# Nanobody replacements against a TubC docking domain protein

The target is a TubC N-terminal docking domain-containing protein from Gammaproteobacteria.

Target sequence: MTVLDHSSVEALVEAICQKGCLRVRRDIAVLESGADLPETLGLDPSERQALLRELKDIMAVYGESCRLD

Starting nanobody, numbered sequentially along its chain: QLQLVESGGGLVQPGGSLRLSCAASGFPIVFHGHAWVRQPHGKGLEYIATISSIYGNIWYSDSVKGRFTISRDNAKNTLYLQMNSLKPEDTAMYYCARLLFVGGTLELDYKGQGTQVTVSS

This is the structural model for those sequences.
Amino acid sequence: MTVLDHSSVEALVEAICQKGCLRVRRDIAVLESGADLPETLGLDPSERQALLRELKDIMAVYGESCRLD
Amino acid sequence: QLQLVESGGGLVQPGGSLRLSCAASGFPIVFHGHAWVRQPHGKGLEYIATISSIYGNIWYSDSVKGRFTISRDNAKNTLYLQMNSLKPEDTAMYYCARLLFVGGTLELDYKGQGTQVTVSS
Repeated sequence: MTVLDHSSVEALVEAICQKGCLRVRRDIAVLESGADLPETLGLDPSERQALLRELKDIMAVYGESCRLD
Repeated sequence: QLQLVESGGGLVQPGGSLRLSCAASGFPIVFHGHAWVRQPHGKGLEYIATISSIYGNIWYSDSVKGRFTISRDNAKNTLYLQMNSLKPEDTAMYYCARLLFVGGTLELDYKGQGTQVTVSS
């Protein structure tokens, strides 16, 4: 991995998103509170903030898809 | 409730083209990796193309690289496989599969019923 924030964040984003939309929303709230997820243990602060920002951006774009009837 | 339904297979001459579709329901396809896998009659499954979840990173097997294109339409919740320059050895049942990231590896999670592709003169 040549850029820590992109490669690390992409793998974690995929691992978190596969849990489904409700869990992603809950995981965002956990991270905003300053707590860790199992997936975030061992991240440095900059990686953790990059992950949180990316998850929020994803839900802004794809959150509507979570209501597949 | 999870469903993957393949369509678009059929009989085609060598050198021809087909476009396969995979309609997904019960989950947003963008949140999972997906694959097209094929099974020639009497043989095992072969992974031929994958697309990762959010970022859409794509891989092709050497047997199809340059001839097949995987894509998805997240708004329609549908995965596609464009197959060009078809050869008799492409004859197989084609499956759409959802992948799951488990312990650092991608595993087949759910597979549709398949659509038959037959390439013959």

All structures and effects on binding described here are computed, not measured.

## The surface around target Cys17 and Ile58

Q: In the binder, Phe31 lies against target Cys17, Cys21 and Tyr62, while Leu100 only grazes target Gln18. What does Phe31→Trp + Leu100→His do?

A: Predicted affinity is about the same, so the starting design remains the running best. Trp31 keeps the old contacts, reaches target Val24, Ile58 and Met59, and hydrogen-bonds to Ser65, while His100 still grazes Gln18. Binder His32, Ser53 and Phe101 lose their packing, which may offset what the larger ring gains.

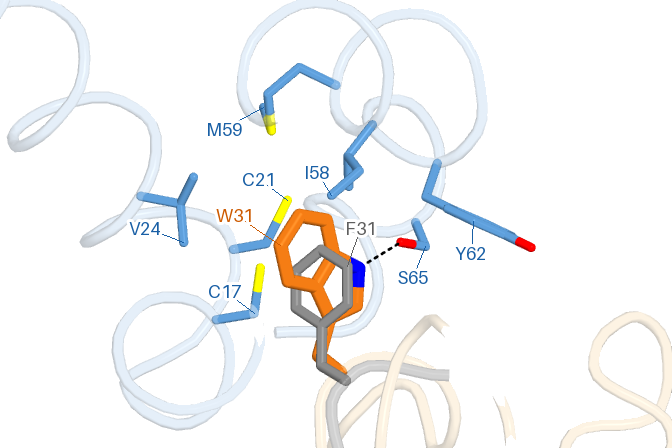
Phe31→Trp near target Cys17, Cys21, Tyr62 and Ser65, with the old side chain in gray, the new one in orange and target residues in blue. Only one of the repeated predictions is pictured each time, with dashes for its possible hydrogen bonds; the description keeps to bonds found in a majority of the models.

Q: Binder His32 rests on target Gln18. Binder Tyr55 covers target Glu10, Val13 and Glu54 and hydrogen-bonds to Glu54. How does His32→Tyr + Tyr55→Gly fare?

A: It ranks far lower than the running best and is dropped. No reliable complex is predicted. Glycine removes both the ring and the hydroxyl of Tyr55, a plausible cost, though Tyr32 may contribute too.

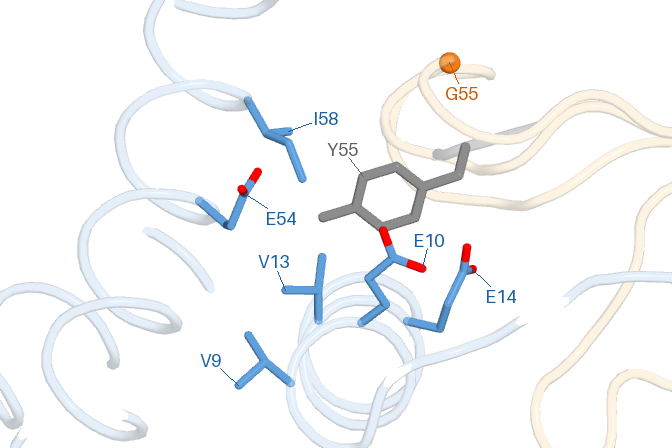
Tyr55→Gly beside target Glu10, Val13 and Glu54.

Q: Binder Phe31 meets target Cys17, Cys21 and Tyr62, and binder Ile54 meets target Val13, Cys17 and Ile58. What follows from Phe31→Ile + Ile54→Leu?

A: Predicted binding is much weaker, and neither replacement is kept. The variant cannot be placed on the target with confidence. Both new side chains are hydrophobic, so shape probably matters here as well, although the two effects cannot be separated.

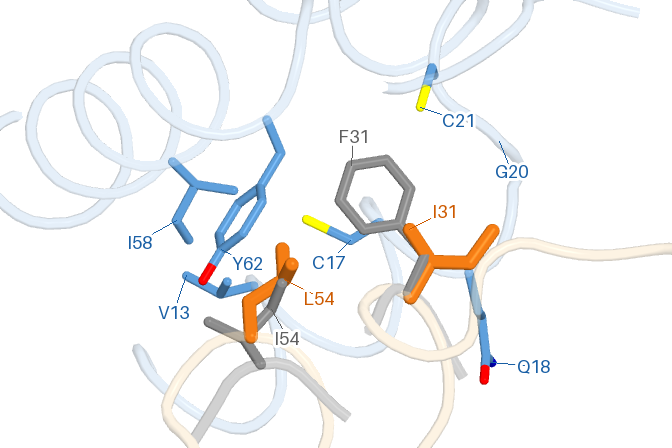
Phe31→Ile + Ile54→Leu among target Val13, Cys17, Cys21, Ile58 and Tyr62.

Q: What happens with Ile54→Tyr alone, where the binder's isoleucine touches target Val13, Cys17 and Ile58?

A: Predicted affinity falls, so Ile54 stays. The new contacts are uncertain, but a long ring with a polar tip may fit poorly on a nonpolar patch that accommodates a compact, branched side chain.

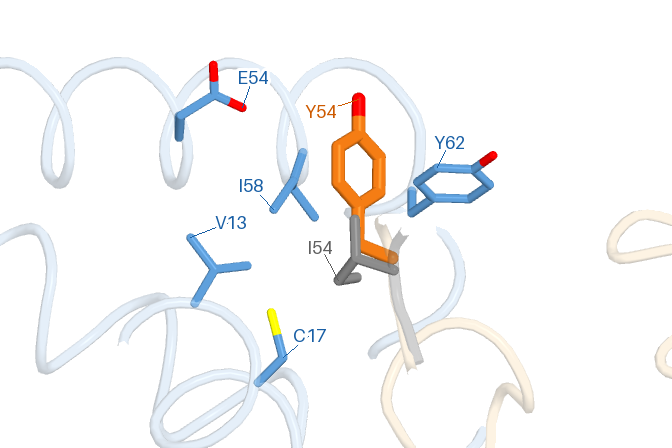
Ile54→Tyr with target Val13, Cys17 and Ile58.

## Target Glu54, Tyr62 and their neighbours

Q: Binder Tyr55 lies across target Glu10, Val13 and Glu54, with a hydrogen bond to Glu54. How does Tyr55→Arg compare?

A: This step ranks lower and is set aside. It yields no dependable binding geometry. Arginine could in principle pair with either glutamate, but charge apparently does not make up for a ring that can also cover Val13.

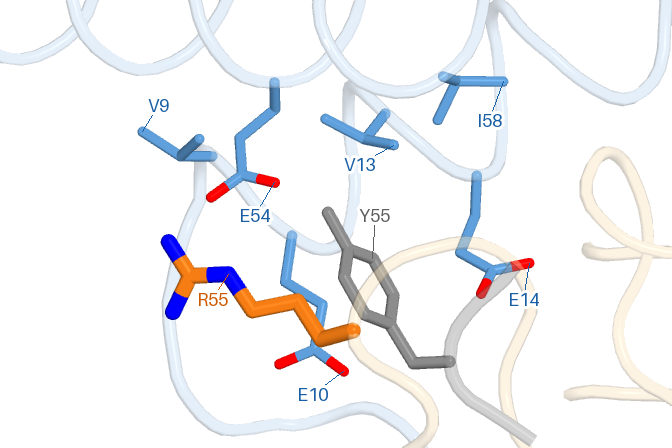
Tyr55→Arg near target Glu10, Val13 and Glu54.

Q: Binder Phe101 sits on target Ala15 and has a backbone hydrogen bond to Gln18, while binder Tyr55 contacts target Glu10, Val13 and Glu54. What is the effect of Tyr55→Arg + Phe101→Gln?

A: The pair is expected to reduce affinity greatly, leaving the running best unchanged. Its position on the target is unresolved. The loss exceeds that from Arg55 alone, suggesting that polar glutamine is a poor partner for the methyl group of Ala15.

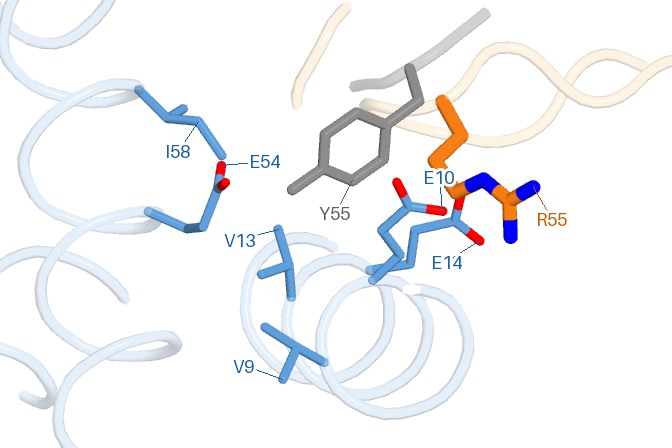
Tyr55→Arg, one of the paired replacements, with target Glu10, Val13 and Glu54.

Q: Binder Phe27 brushes target Leu68, and binder Val30 leans on target Tyr62. Where does Phe27→Val + Val30→Met rank?

A: Far below the running best, so both are discarded. There is no trustworthy model of the new contacts. Methionine may be too long for the space beside Tyr62, or losing Phe27 may unsettle the loop that carries binder Phe31.

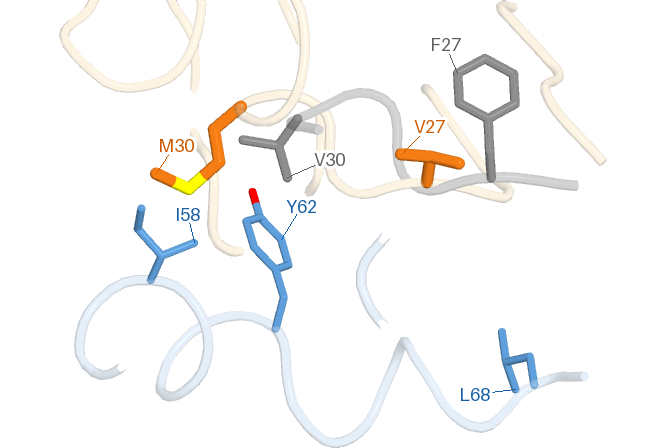
Phe27→Val + Val30→Met alongside target Ile58, Tyr62 and Leu68.

Q: Binder Val30 and Phe31 both touch target Tyr62, and Phe31 also reaches Cys17 and Cys21. What comes of Val30→Arg + Phe31→Ile?

A: Predicted affinity falls steeply, and the running best stands. No clear bound arrangement emerges. This is another poor result with Ile31, which points toward a need for the ring, but a charge at position 30 could also be responsible.

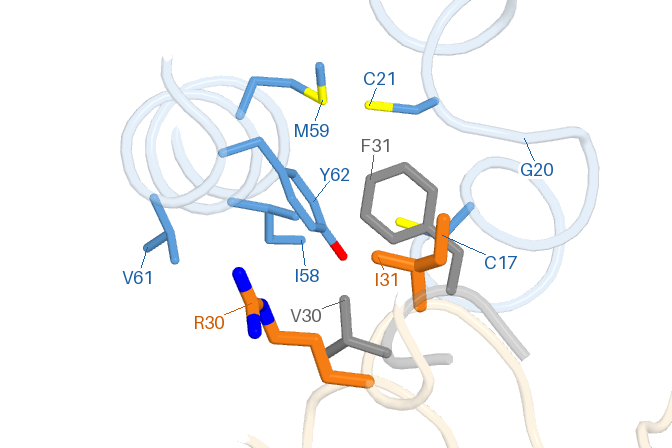
Val30→Arg + Phe31→Ile near target Cys17, Cys21 and Tyr62.

Q: Binder Tyr55 engages target Glu10, Val13 and Glu54, whereas binder Leu100 hardly reaches target Gln18. How does Tyr55→Arg + Leu100→Ile turn out?

A: Predicted binding is far weaker, and the pair is dropped. The complex is again uncertain. Arg55 probably accounts for part of the loss, but the marginal contact of Leu100 does not explain the rest.

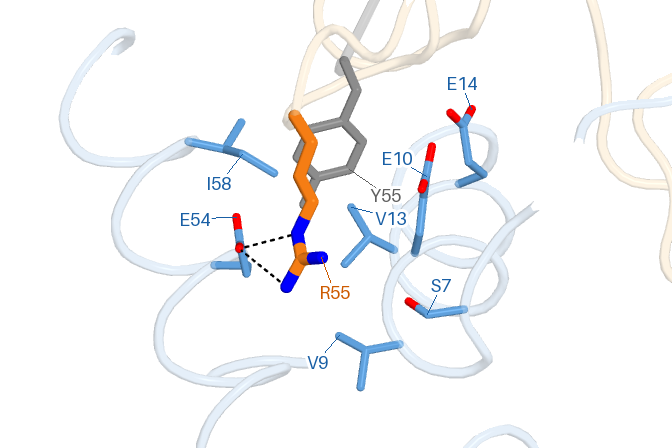
Tyr55→Arg amid target Ser7, Glu10, Val13 and Glu54.

Q: Binder Phe31 presses against target Cys17, Cys21 and Tyr62. What does Phe31→His do on its own?

A: It is expected to reduce affinity sharply, so Phe31 is retained. Although the variant has no reliable placement, this step isolates position 31. Histidine is aromatic but smaller and much more polar, which suggests that this surface needs a large hydrophobic face.

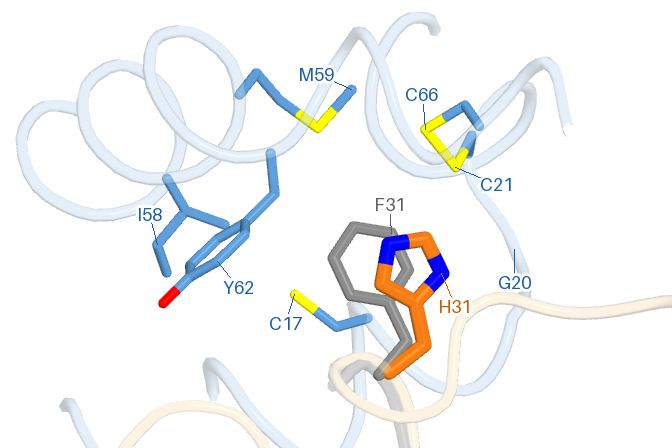
Phe31→His laid onto the running best's pose, with target Cys17, Cys21, Met59 and Tyr62.

## Along the target helix from Glu10 to Gln18

Q: Binder Leu100 makes only glancing contact with target Gln18. What is expected of Leu100→Arg?

A: It ranks about level with the running best, which keeps Leu100. Arg100 likewise just skims Gln18, and binder Phe101 loses its packing against target Ala15. Position 100 may be peripheral enough for a charged tip to remain in solvent.

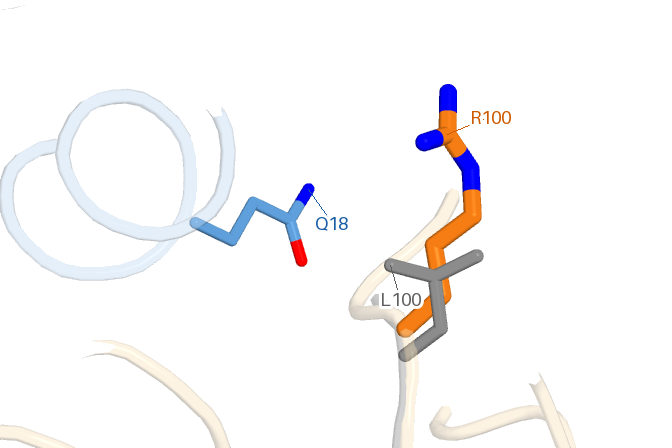
Leu100→Arg next to target Gln18.

Q: Binder Tyr55 spans target Glu10, Val13 and its hydrogen-bond partner Glu54. How does the design respond to Tyr55→Glu?

A: Predicted binding is weaker, and tyrosine stays. The contacts cannot be read with confidence, though repulsion from the target glutamates is plausible. Since both charges rank lower here, the likelier common cause is loss of the tyrosine's ring and hydroxyl.

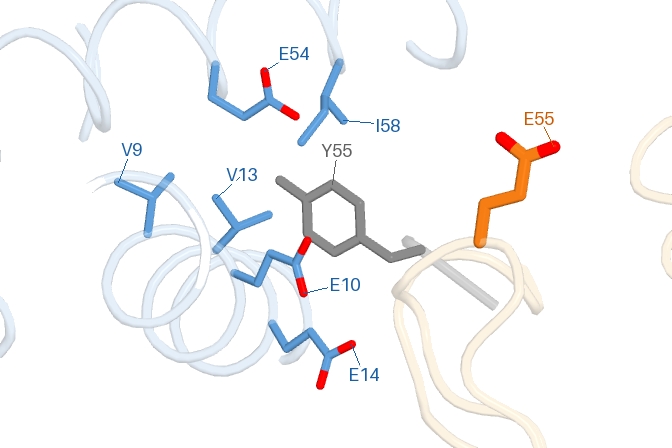
Tyr55→Glu overlaid on the running best's pose, near target Glu10, Val13 and Glu54.

Q: Binder Asn57 scarcely meets target Glu10. Binder Phe101 rests on target Ala15, with a backbone hydrogen bond to Gln18. What results from Asn57→Arg + Phe101→Leu?

A: Predicted affinity rises, and this variant becomes the running best. Arg57 forms a salt bridge with Glu10, while Leu101 preserves both the Ala15 contact and the backbone bond. The new charge pair is a likely source of the gain, with leucine sufficing as a nonpolar partner for alanine, but neither replacement is tested alone.

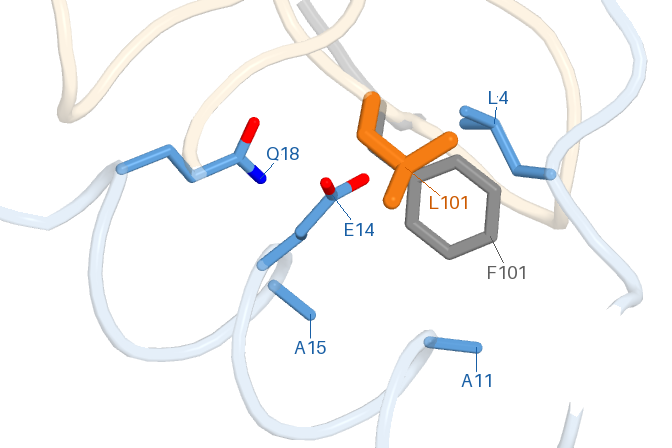
Phe101→Leu beside target Leu4, Ala15 and Gln18.

Q: In the new running best, binder Phe31 contacts target Cys17, Cys21, Ile58, Met59 and Tyr62, and binder Ser52 lightly touches target Glu14. How does Phe31→Tyr + Ser52→His rank?

A: Much lower, so neither is carried forward. The prediction settles on no convincing complex. Tyrosine may push a hydroxyl into nonpolar surroundings, in keeping with the His31 result, or histidine may crowd the space near Glu14.

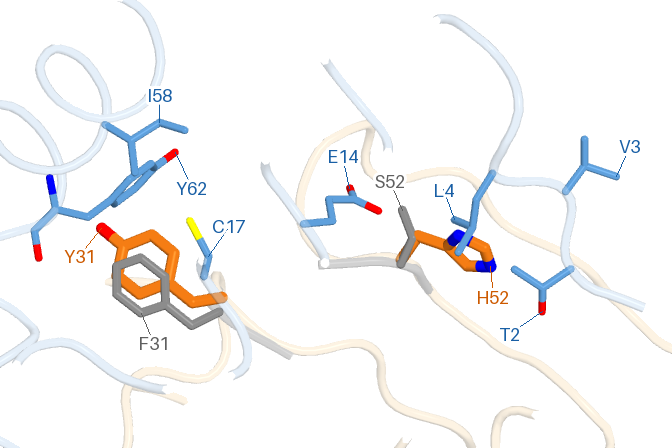
Phe31→Tyr + Ser52→His superimposed on the running best's pose, with target Glu14, Cys17, Ile58 and Tyr62.

Q: Binder Ser53 now both lies against target Glu14 and hydrogen-bonds to it. What does Ser53→Ala do?

A: It is expected to enhance affinity, and Ala53 joins Arg57 and Leu101 in the running best. Alanine keeps the packing against Glu14 without the hydrogen bond, so the contacts alone do not explain the gain. Possibly that bond does not repay the cost of stripping water from the serine hydroxyl.

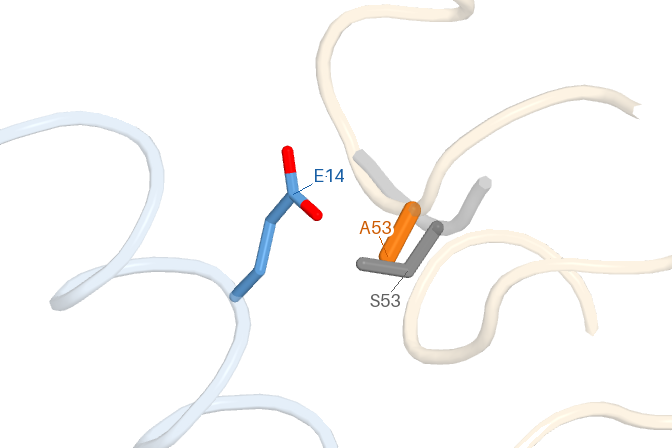
Ser53→Ala next to target Glu14.

## The target's N-terminus

Q: Binder Gly103 has no consistent contact with the target, and binder Leu106 only skirts target Met1 and Thr2. What is the outcome of Gly103→Asp + Leu106→Tyr?

A: Predicted binding is stronger, and both replacements enter the running best. Tyr106 lies against Met1, makes a backbone-to-backbone hydrogen bond with it, and also hydrogen-bonds to target Glu14. Asp103 still has no stable partner. Tyrosine's combination of a broad ring and a polar tip is the likelier explanation, although an indirect effect of Asp103 on the loop cannot be excluded.

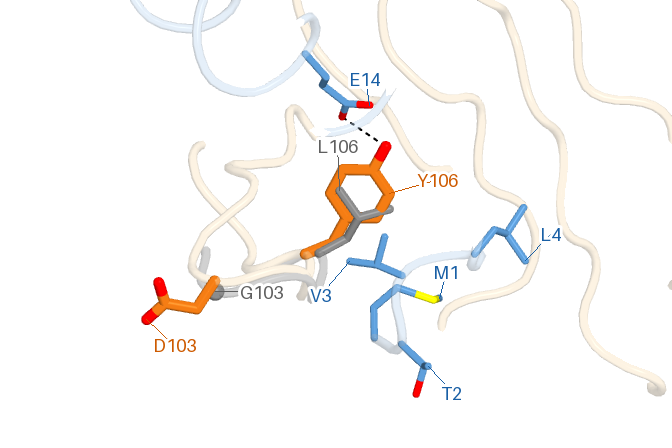
Gly103→Asp + Leu106→Tyr with target Met1, Thr2 and Glu14.

## The whole interface

The best design overall carries Ser53→Ala + Asn57→Arg + Phe101→Leu + Gly103→Asp + Leu106→Tyr. It ranks far higher than the starting design, and its interface is predicted with moderate confidence.

Final sequence: QLQLVESGGGLVQPGGSLRLSCAASGFPIVFHGHAWVRQPHGKGLEYIATISAIYGRIWYSDSVKGRFTISRDNAKNTLYLQMNSLKPEDTAMYYCARLLLVDGTYELDYKGQGTQVTVSS

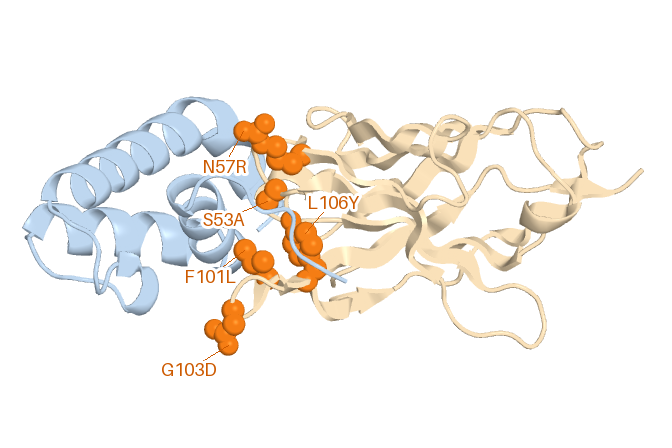
The whole final complex, with the target in pale blue, the binder in pale orange and side chains that differ from the start as orange spheres.

The predictions favor a closely fitted hydrophobic centre. Binder position 31 is best served by a large nonpolar ring against target Cys17, Cys21, Ile58, Met59 and Tyr62. Phenylalanine suits it, and tryptophan appears tolerated in the one pairing tried. Nearby, binder Ile54 supplies a compact side chain for target Cys17 and Ile58, and binder Tyr55 covers target Glu10 and Val13 while hydrogen-bonding to Glu54.

Around that centre, the predictions favor a small alanine at binder position 53, against target Glu14. On the evidence of paired replacements, they also favor a long, positive side chain at 57 for target Glu10, a nonpolar one at 101 with its backbone bond to target Gln18 intact, and tyrosine at 106 to link target Met1 and Glu14. Position 100 appears to accept histidine or arginine without benefit.

The predictions argue against histidine at 31, tyrosine at 54, and either arginine or glutamate at 55. Isoleucine or tyrosine at 31, longer side chains at 30, histidine at 52 and glutamine at 101 also look best avoided, though each appears only alongside another replacement.